Biochemist: The target is a STAS/SEC14 domain-containing protein from Catalimonadaceae.

Target sequence: MENTRIDWVQIDDADCLKFTFKDIFTHKEAMIASQEWKSSFQERVNNRFVVIFDAKAMKNYEPLARSVWQKTMTELKGQIESIWLVTDSKIIAAGAKIMSVFTSFNIKTVSAEENIILKKNSMAA

Starting minibinder: SSAEKLSRIRQLAPRIRALLASGAGSGSSTIEAAEEILEFILEEAEDADDDELQFAIFVLEELKEFLEDFLDD

The two are predicted to dock like this:
């Protein structure tokens, strides 16, 4: 994939599957990344994982790519512990909130990966 | 251009407001939250650069689609 990277990273002793988007997230790349996501979770079917969407370098996306991505999230919901969106864009963050309003997903948004907090000392009151 | 993107956003806004108004009688917290998100995006778009305006168009079109599906159910 030219514009999408998939990496396992560790934050606070938790295994996180991190998607890094740059430039344009196309329908083709969403199909490929979706298959890699499913394969990665299948390898450890009894585990739940934190998922990170790093969108800081994303400039655009295709509507069909978003449709594929939402479907993949739904299919893999049983193995998703939490979802974190990394973005400087208040408008992209509002898009994630729309998904949280209309679906069962609660997408947490931070401005930098360093602000992800997986210990039980969340900033929620 | 940014002017064209702002014009598109201003065309989308009344259509989304009409959908929200049609759902307001339900007392749904979903409709209230969607209304807040719409107004937030419109406010942010006033000072947005071209890339952010394009994201605003995508997000507003998604909001419209979610609302249409929600109200048809």
């Amino acid at each position: 994939m030219e514009n999408t990277r998939i990496d396992w990273v560790q934050i606070d002793d938790a295994d996180c599957l991190k998607f890094t988007f740059k430039d344009i997230f196309t329908h083709k790349e969403a199909m490929i990344a979706s298959q890699e996501w499913k394969s990665s979770f299948q390898e450890r079917v009894n585990n739940r994982f934190v998922v990170i969407f790093d969108a800081k370098a994303m400039k655009n996306y295709e509507p069909l790519a978003r449709s594929v991505w939402q479907k993949t999230m739904t299919e893999l919901k049983g193995q998703i512990e939490s979802i974190w969106l990394v973005t400087d864009s208040k408008i992209i963050a509002a898009g994630a909130k729309i998904m949280s309003v209309f679906t069962s997903f609660n997408i947490k948004t931070v401005s930098a990966e360093e602000n992800i907090i997986l210990k039980k000392n969340s900033m929620a009151a | 251009s940014s002017a064209e993107k702002l014009s598109r956003i201003r065309q989308l806004a009344p259509r989304i407001r009409a959908l929200l108004a049609s759902g307001a009688g339900s007392g749904s917290s979903t409709i209230e939250a969607a209304e807040e998100i719409l107004e937030f995006i419109l406010e942010e778009a006033e000072d947005a650069d071209d890339d952010e305006l394009q994201f605003a168009i995508f997000v507003l079109e998604e909001l419209k689609e979610f609302l249409e599906d929600f109200l048809d159910d």

All structures and outcomes here are computed predictions rather than measurements, and real binding may differ.

The first mutant combines E62Y and F70N in the binder's third helix. What do those residues touch?

Structural biologist: Glu62 forms a salt bridge with the target's Arg66, and Phe70 rests on its Phe102. The mutant ranks far worse, so the starting design remains the template. Tyr62 meets the target's Arg66 and Met99 and hydrogen-bonds to its Gln70, but Asn70 finds no steady partner. Losing the aromatic contact with Phe102 may be the cost, though the two mutations cannot be separated.

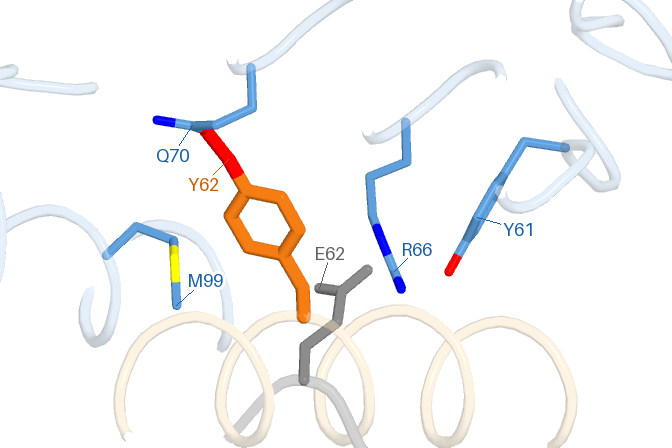
E62Y, with the old side chain gray, the new one orange, and the target's Tyr61, Arg66, Gln70 and Met99 blue. Only one of the repeated predictions is pictured each time, with dashes for its possible hydrogen bonds; the text follows the consensus of the predictions, so the two can differ.

Biochemist: What about E44M with F55Y?

Structural biologist: Glu44, in the second helix, touches the target's Ile91. Phe55, in the third, lies against the target's Ile92 and its loop from Met58 to Tyr61. This ranks far worse too. No reliable binding arrangement is predicted, so there are no new contacts to explain it.

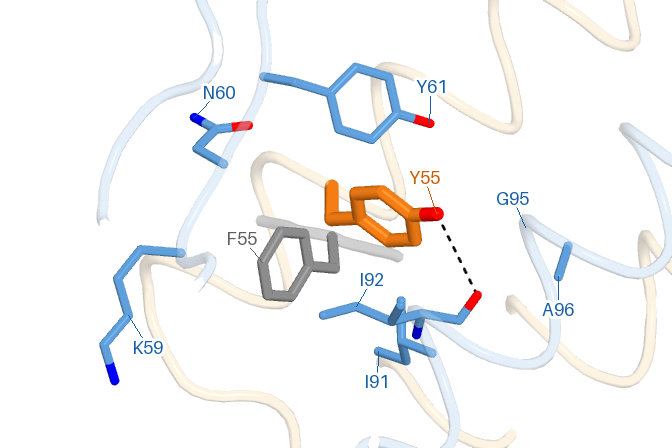
F55Y, with target residues including Lys59, Asn60, Tyr61 and Ile92.

Biochemist: And E52A with F66L?

Structural biologist: In the third helix, Glu52 hydrogen-bonds to the target's Ser89, while Phe66 covers its Ile98, Phe102 and Thr103. The pair ranks far worse and is dropped. Ala52 only grazes the target's Ile91, and Leu66 keeps just Phe102. The lost hydrogen bond could matter, but neither mutation is tested alone.

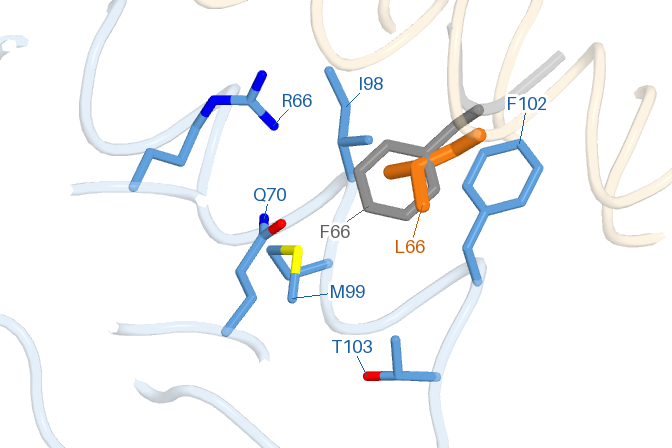
F66L near the target's Ile98, Phe102 and Thr103.

Biochemist: How does F58N with F66A fare?

Structural biologist: Phe58 leans on the target's loop at Asn60 and Tyr61, and Phe66 is the ring just described. This mutant ranks better and becomes the template. Asn58 stays against the target's Tyr61 and hydrogen-bonds to its backbone and to Asn60, while Ala66 retains Phe102. An amide plausibly suits the loop's polar groups, though the credit belongs to the pair. Evidently position 66 can do without a ring.

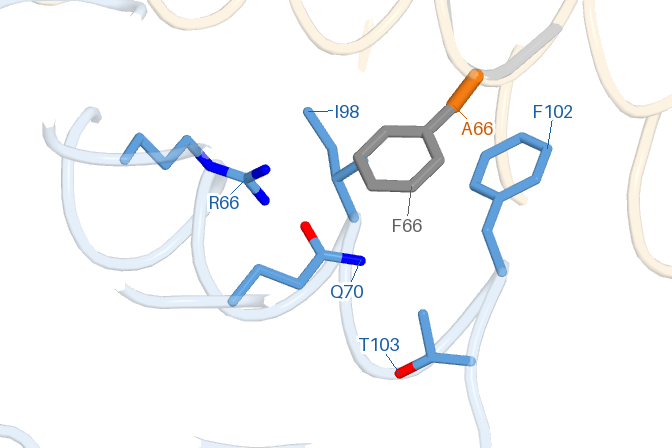
F66A near the target's Ile98, Phe102 and Thr103.

Biochemist: On that template, what do F55Q and E62F do?

Structural biologist: Phe55 contacts the target's loop, Ile91 and Ile92. Glu62 has its salt bridge to the target's Arg66 and a hydrogen bond to its Tyr61. The ranking is better again, and both mutations join the template. Gln55 hydrogen-bonds to the target's Lys59 backbone and Ser89 while still touching both isoleucines. Phe62 lies against the target's Arg66, Ile98 and Met99. Each probably matches its surroundings, an amide by the loops and a ring on a hydrophobic patch.

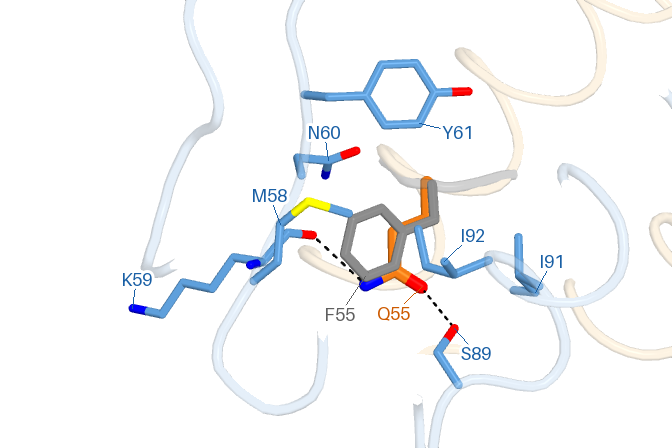
F55Q among the target's Lys59, Ser89, Ile91 and Ile92.

Biochemist: Next is A34Y with L67V.

Structural biologist: Ala34 in the second helix and Leu67 in the third both touch the target's Phe102. The mutant ranks about the same, so the template stands. Tyr34 meets the target's Val101 instead, and Val67 has no lasting contact. The binder's Thr30 and Ala33 lose their partners while its Asp69 reaches Phe102, suggesting that this end of the interface can rearrange.

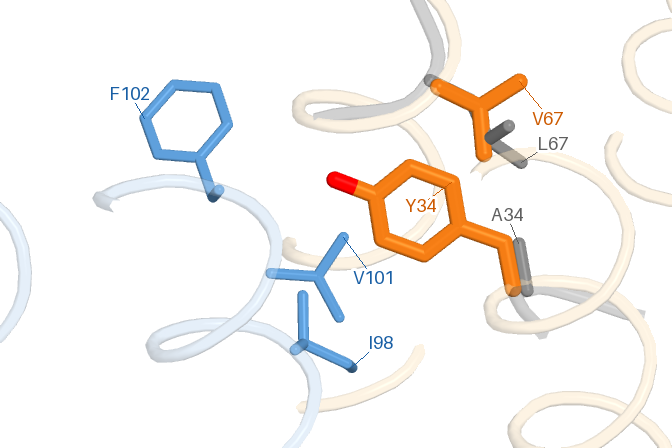
A34Y and L67V beside the target's Ile98, Val101 and Phe102.

Biochemist: What happens with A3P and S29T?

Structural biologist: Neither Ala3 in the first helix nor Ser29 in the second holds on to the target. The ranking is essentially unchanged, as is the template. The replacements make no steady contact either. Proline can disrupt a helix, but is probably tolerated so near the start of the chain.

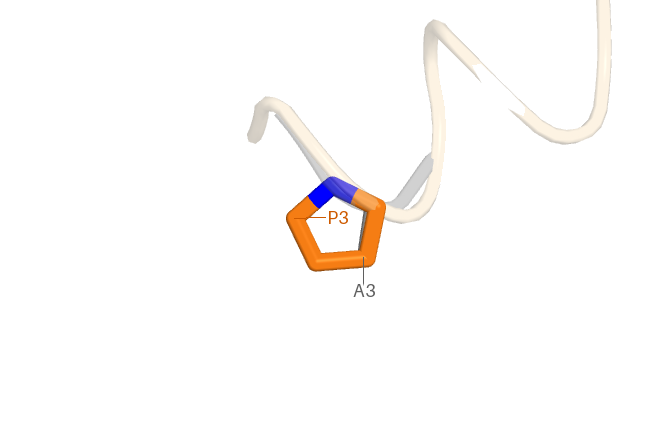
A3P, with no target residue close enough to draw.

Biochemist: And S22E with L42M?

Structural biologist: Ser22 in the first helix and Leu42 in the second also lack steady target contacts. This ranks level with the template and is not kept. Glu22 and Met42 remain uninvolved, which likely explains the indifference.

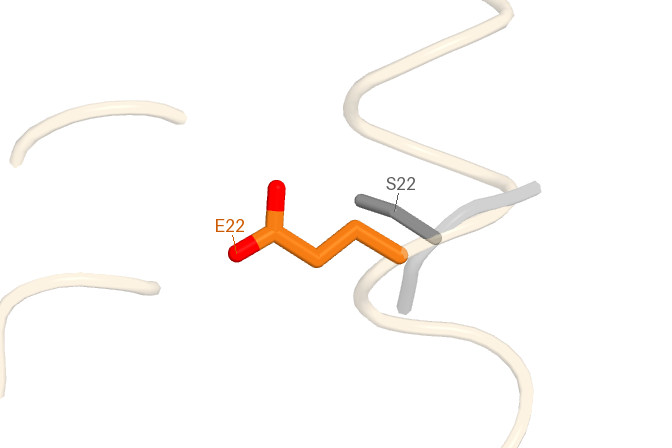
S22E, with no target residue near enough to show.

Biochemist: What of the neighbors F40Y and I41F?

Structural biologist: Both second-helix residues touch the target's Ala94, and Phe40 also meets its Lys90. The mutant ranks far worse and is discarded. Tyr40 merely brushes Lys90, while Phe41 contacts the target's Ile91 and Ala94. The binder's Glu44 and Val59 lose Ile91 as its Glu52 gains it. The added bulk may upset a close fit against this target helix.

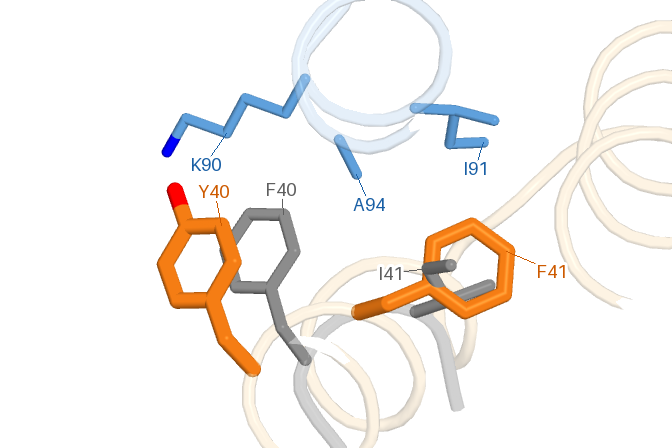
F40Y and I41F opposite the target's Lys90, Ile91 and Ala94.

Biochemist: Suppose we take N58Y with F62Y.

Structural biologist: Asn58 hydrogen-bonds to the target's loop, and Phe62 covers its Arg66, Ile98 and Met99. The two tyrosines rank about the same, leaving the template in place. Tyr58 trades the hydrogen bonds for packing against the target's Asn60, Tyr61 and Pro63. Tyr62 keeps the ring's contacts and hydrogen-bonds to the target's Gln70. Its acceptance here hints that F70N is the problem in the first mutant, although the templates differ.

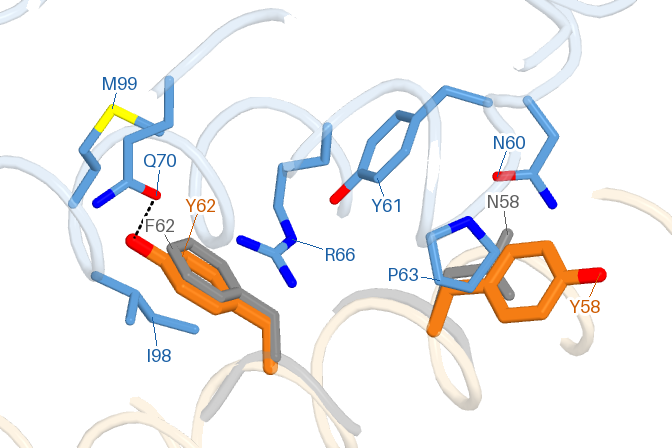
N58Y and F62Y with target residues including Tyr61, Pro63, Arg66 and Gln70.

Biochemist: How about D51I and A66E?

Structural biologist: Asp51, in the third helix, touches the target's Lys59 and makes a backbone hydrogen bond with its Asn60. Ala66 touches the target's Phe102. The ranking hardly moves, and neither is adopted. Ile51 keeps Lys59 without the hydrogen bond, while Glu66 hydrogen-bonds to the target's Gln70 and lies along Ile98 and Phe102. Gains and losses may cancel.

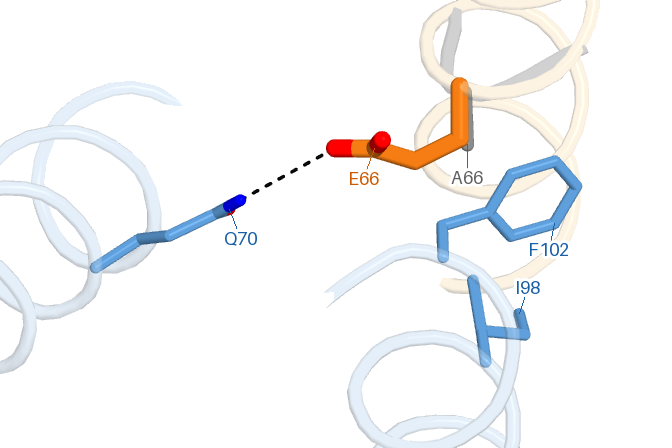
A66E beside the target's Gln70, Ile98 and Phe102.

Biochemist: And E44Q with F70Y?

Structural biologist: Glu44 rests on the target's Ile91, and Phe70 on its Phe102. This mutant ranks on a par with the template, which stays. Both replacements keep the same partners, so position 44 seems not to need its charge, and the ring at 70 accepts a hydroxyl.

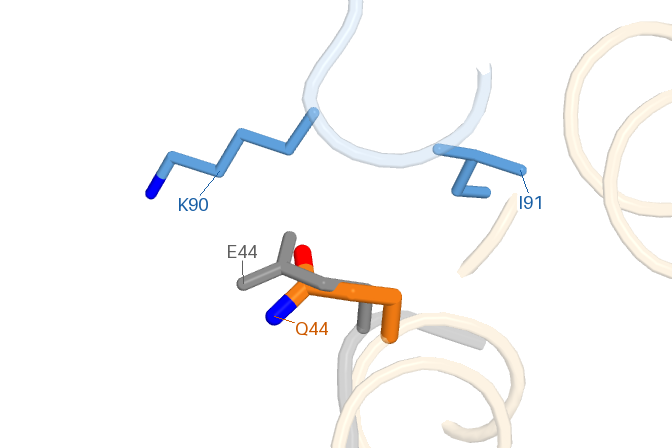
E44Q near the target's Lys90 and Ile91.

Biochemist: What do E52Y and Q55S give?

Structural biologist: In this template Glu52 only skims the target's Ile91, while Gln55 links its Lys59 backbone and Ser89. The result ranks worse and is set aside. Tyr52 lies against the target's Ser89 and Ile91. Ser55 keeps the Lys59 bond and Ile91 but loses Ser89 and Ile92. Serine is probably too short to span the site, though the tyrosine may contribute.

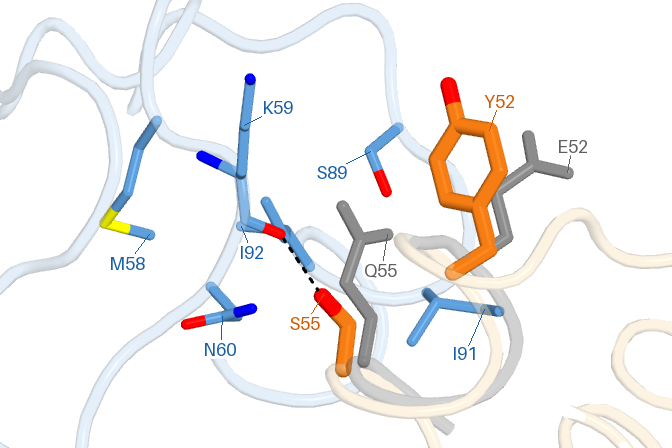
E52Y and Q55S with the target's Lys59, Ser89, Ile91 and Ile92.

Biochemist: Then A56Y with E65Q?

Structural biologist: In the third helix, Ala56 touches the target's Ile91, and Glu65 forms a salt bridge with its Arg66. The mutant ranks far worse, so the template holds. Gln65 has no steady partner. Tyr56 still meets Ile91, but the binder's Ile41 and Glu44 come away from the target, as though the large ring props the second helix off the surface.

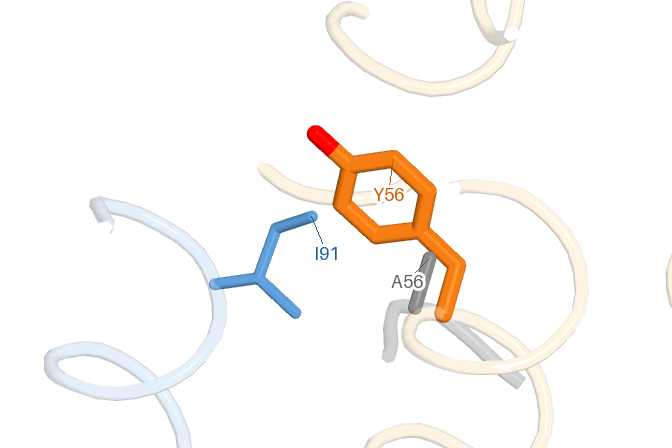
A56Y against the target's Ile91.

Biochemist: Where does V59L with E65Y land?

Structural biologist: Val59, in the third helix, sits on the target's Ile91 and Gly95, and Glu65 has that salt bridge. It ranks worse and is not carried forward. Tyr65 makes no stable contact. Leu59 additionally reaches the target's Ala94 and Ile98, but the binder's Ile41 loses Ala94 and its Ala56 loses Ile91. Leucine may gain its contacts by displacing its neighbors.

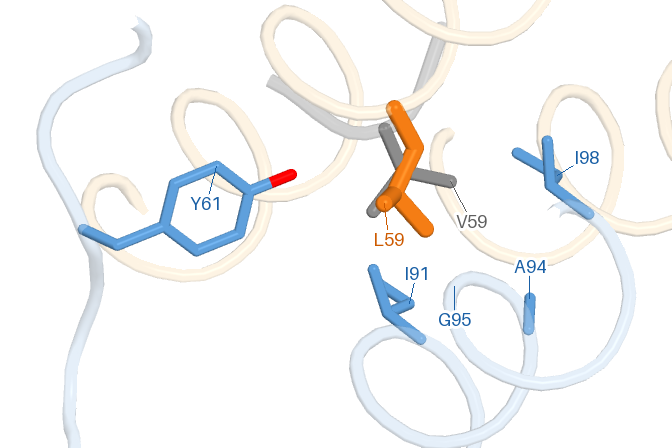
V59L among the target's Ile91, Ala94, Gly95 and Ile98.

Biochemist: What about N58I with E65Q?

Structural biologist: Asn58 hydrogen-bonds to the target's Asn60 and Tyr61, and Glu65 pairs with its Arg66. The mutant ranks much the same, and the template is retained. Ile58 simply touches Tyr61, and Gln65 is again unpartnered. Those polar interactions appear dispensable, which points to A56Y as the likelier cause of the earlier drop with E65Q.

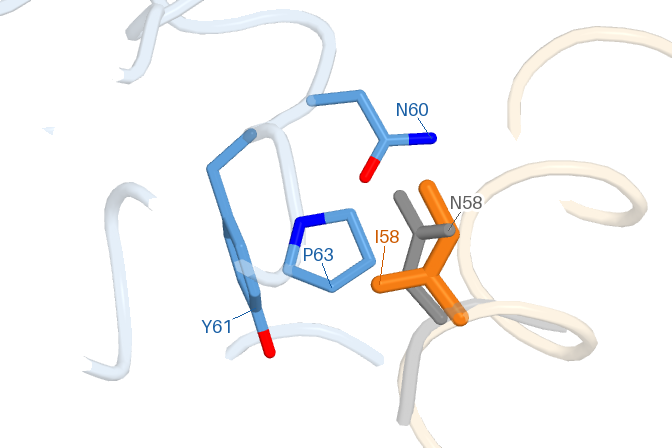
N58I beside the target's Asn60, Tyr61 and Pro63.

Biochemist: And E44R with A56V?

Structural biologist: Both original residues touch the target's Ile91. There is no real change in ranking, and none to the template. Arg44 and Val56 keep that contact, and Arg44 also reaches the target's Lys90. Position 44 tolerates charge reversal, perhaps because its carbon chain does the packing, and valine seems small enough for 56.

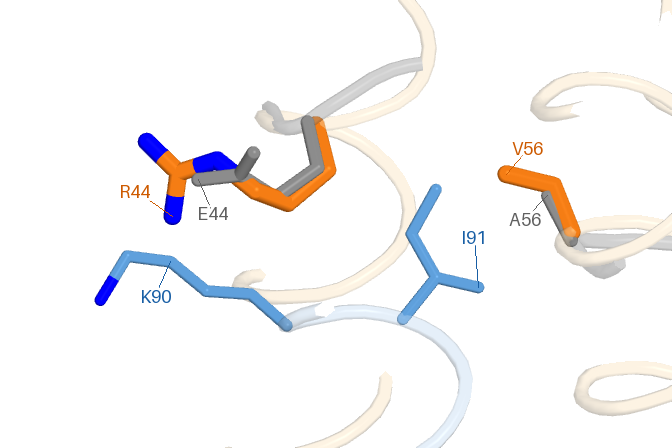
E44R and A56V with the target's Lys90 and Ile91.

Biochemist: How does I37D with E65Q do?

Structural biologist: Ile37, in the second helix, lies against the target's Lys97 and Ile98, while Glu65 bridges to its Arg66. This ranks worse and is left behind. Asp37 keeps both partners and forms a salt bridge with Lys97, and Gln65 touches the target's Gln70. But the binder shifts: its Thr30 and Ala33 lose their contacts, and its Gln55 loses the Lys59 bond. Since E65Q is tolerated alongside N58I, the likelier cause is a charge placed against hydrophobic Ile98.

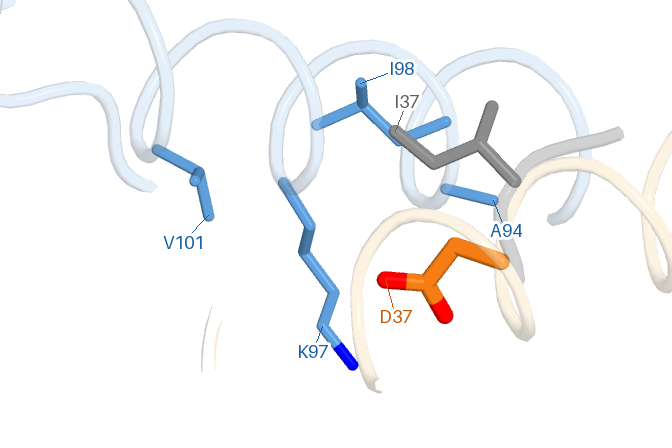
I37D near the target's Ala94, Lys97, Ile98 and Val101.

Biochemist: Which design is best overall?

Structural biologist: The template carrying F55Q, F58N, E62F and F66A. It ranks better than the start, and its interface is predicted with confidence.

Final sequence: SSAEKLSRIRQLAPRIRALLASGAGSGSSTIEAAEEILEFILEEAEDADDDELQQAINVLEFLKEALEDFLDD

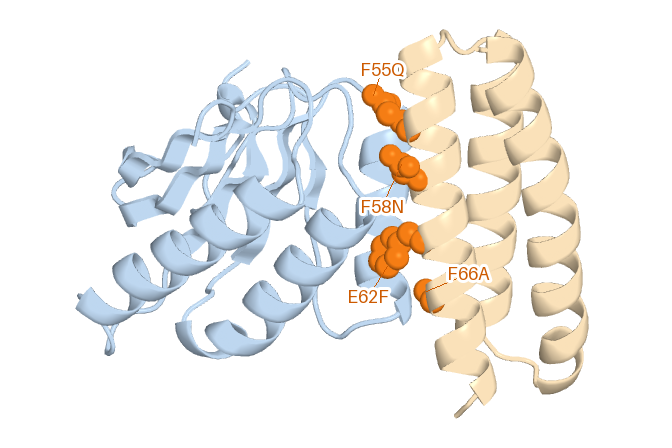
The final complex, with the target pale blue, the binder pale orange and the mutated side chains as orange spheres.

Biochemist: So what does this target want from a binder?

Structural biologist: The predictions favor two helices laid against the largely hydrophobic target stretch from Lys90 to Phe102. The binder's Ile37, Phe40, Ile41, Ala56, Val59 and Leu63 supply the central nonpolar packing, with Thr30, Ala33, Ala34, Leu67 and Phe70 around the target's Val101 and Phe102.

They also favor an aromatic ring at binder position 62, over the target's Arg66, Ile98 and Met99, and glutamine at 55, long enough to link the target's Lys59 backbone and Ser89. Asn58 and Ala66 come with an improvement, but both positions accept some quite different side chains, as do 44 and 51.

The changes to avoid are extra bulk at binder positions 40, 41, 56 and 59, beyond valine at 56, along with aspartate at 37, serine at 55 and loss of the ring at 70. Both mutants replacing Glu52 also rank lower. Each warning comes from paired mutations, so the blame remains an inference.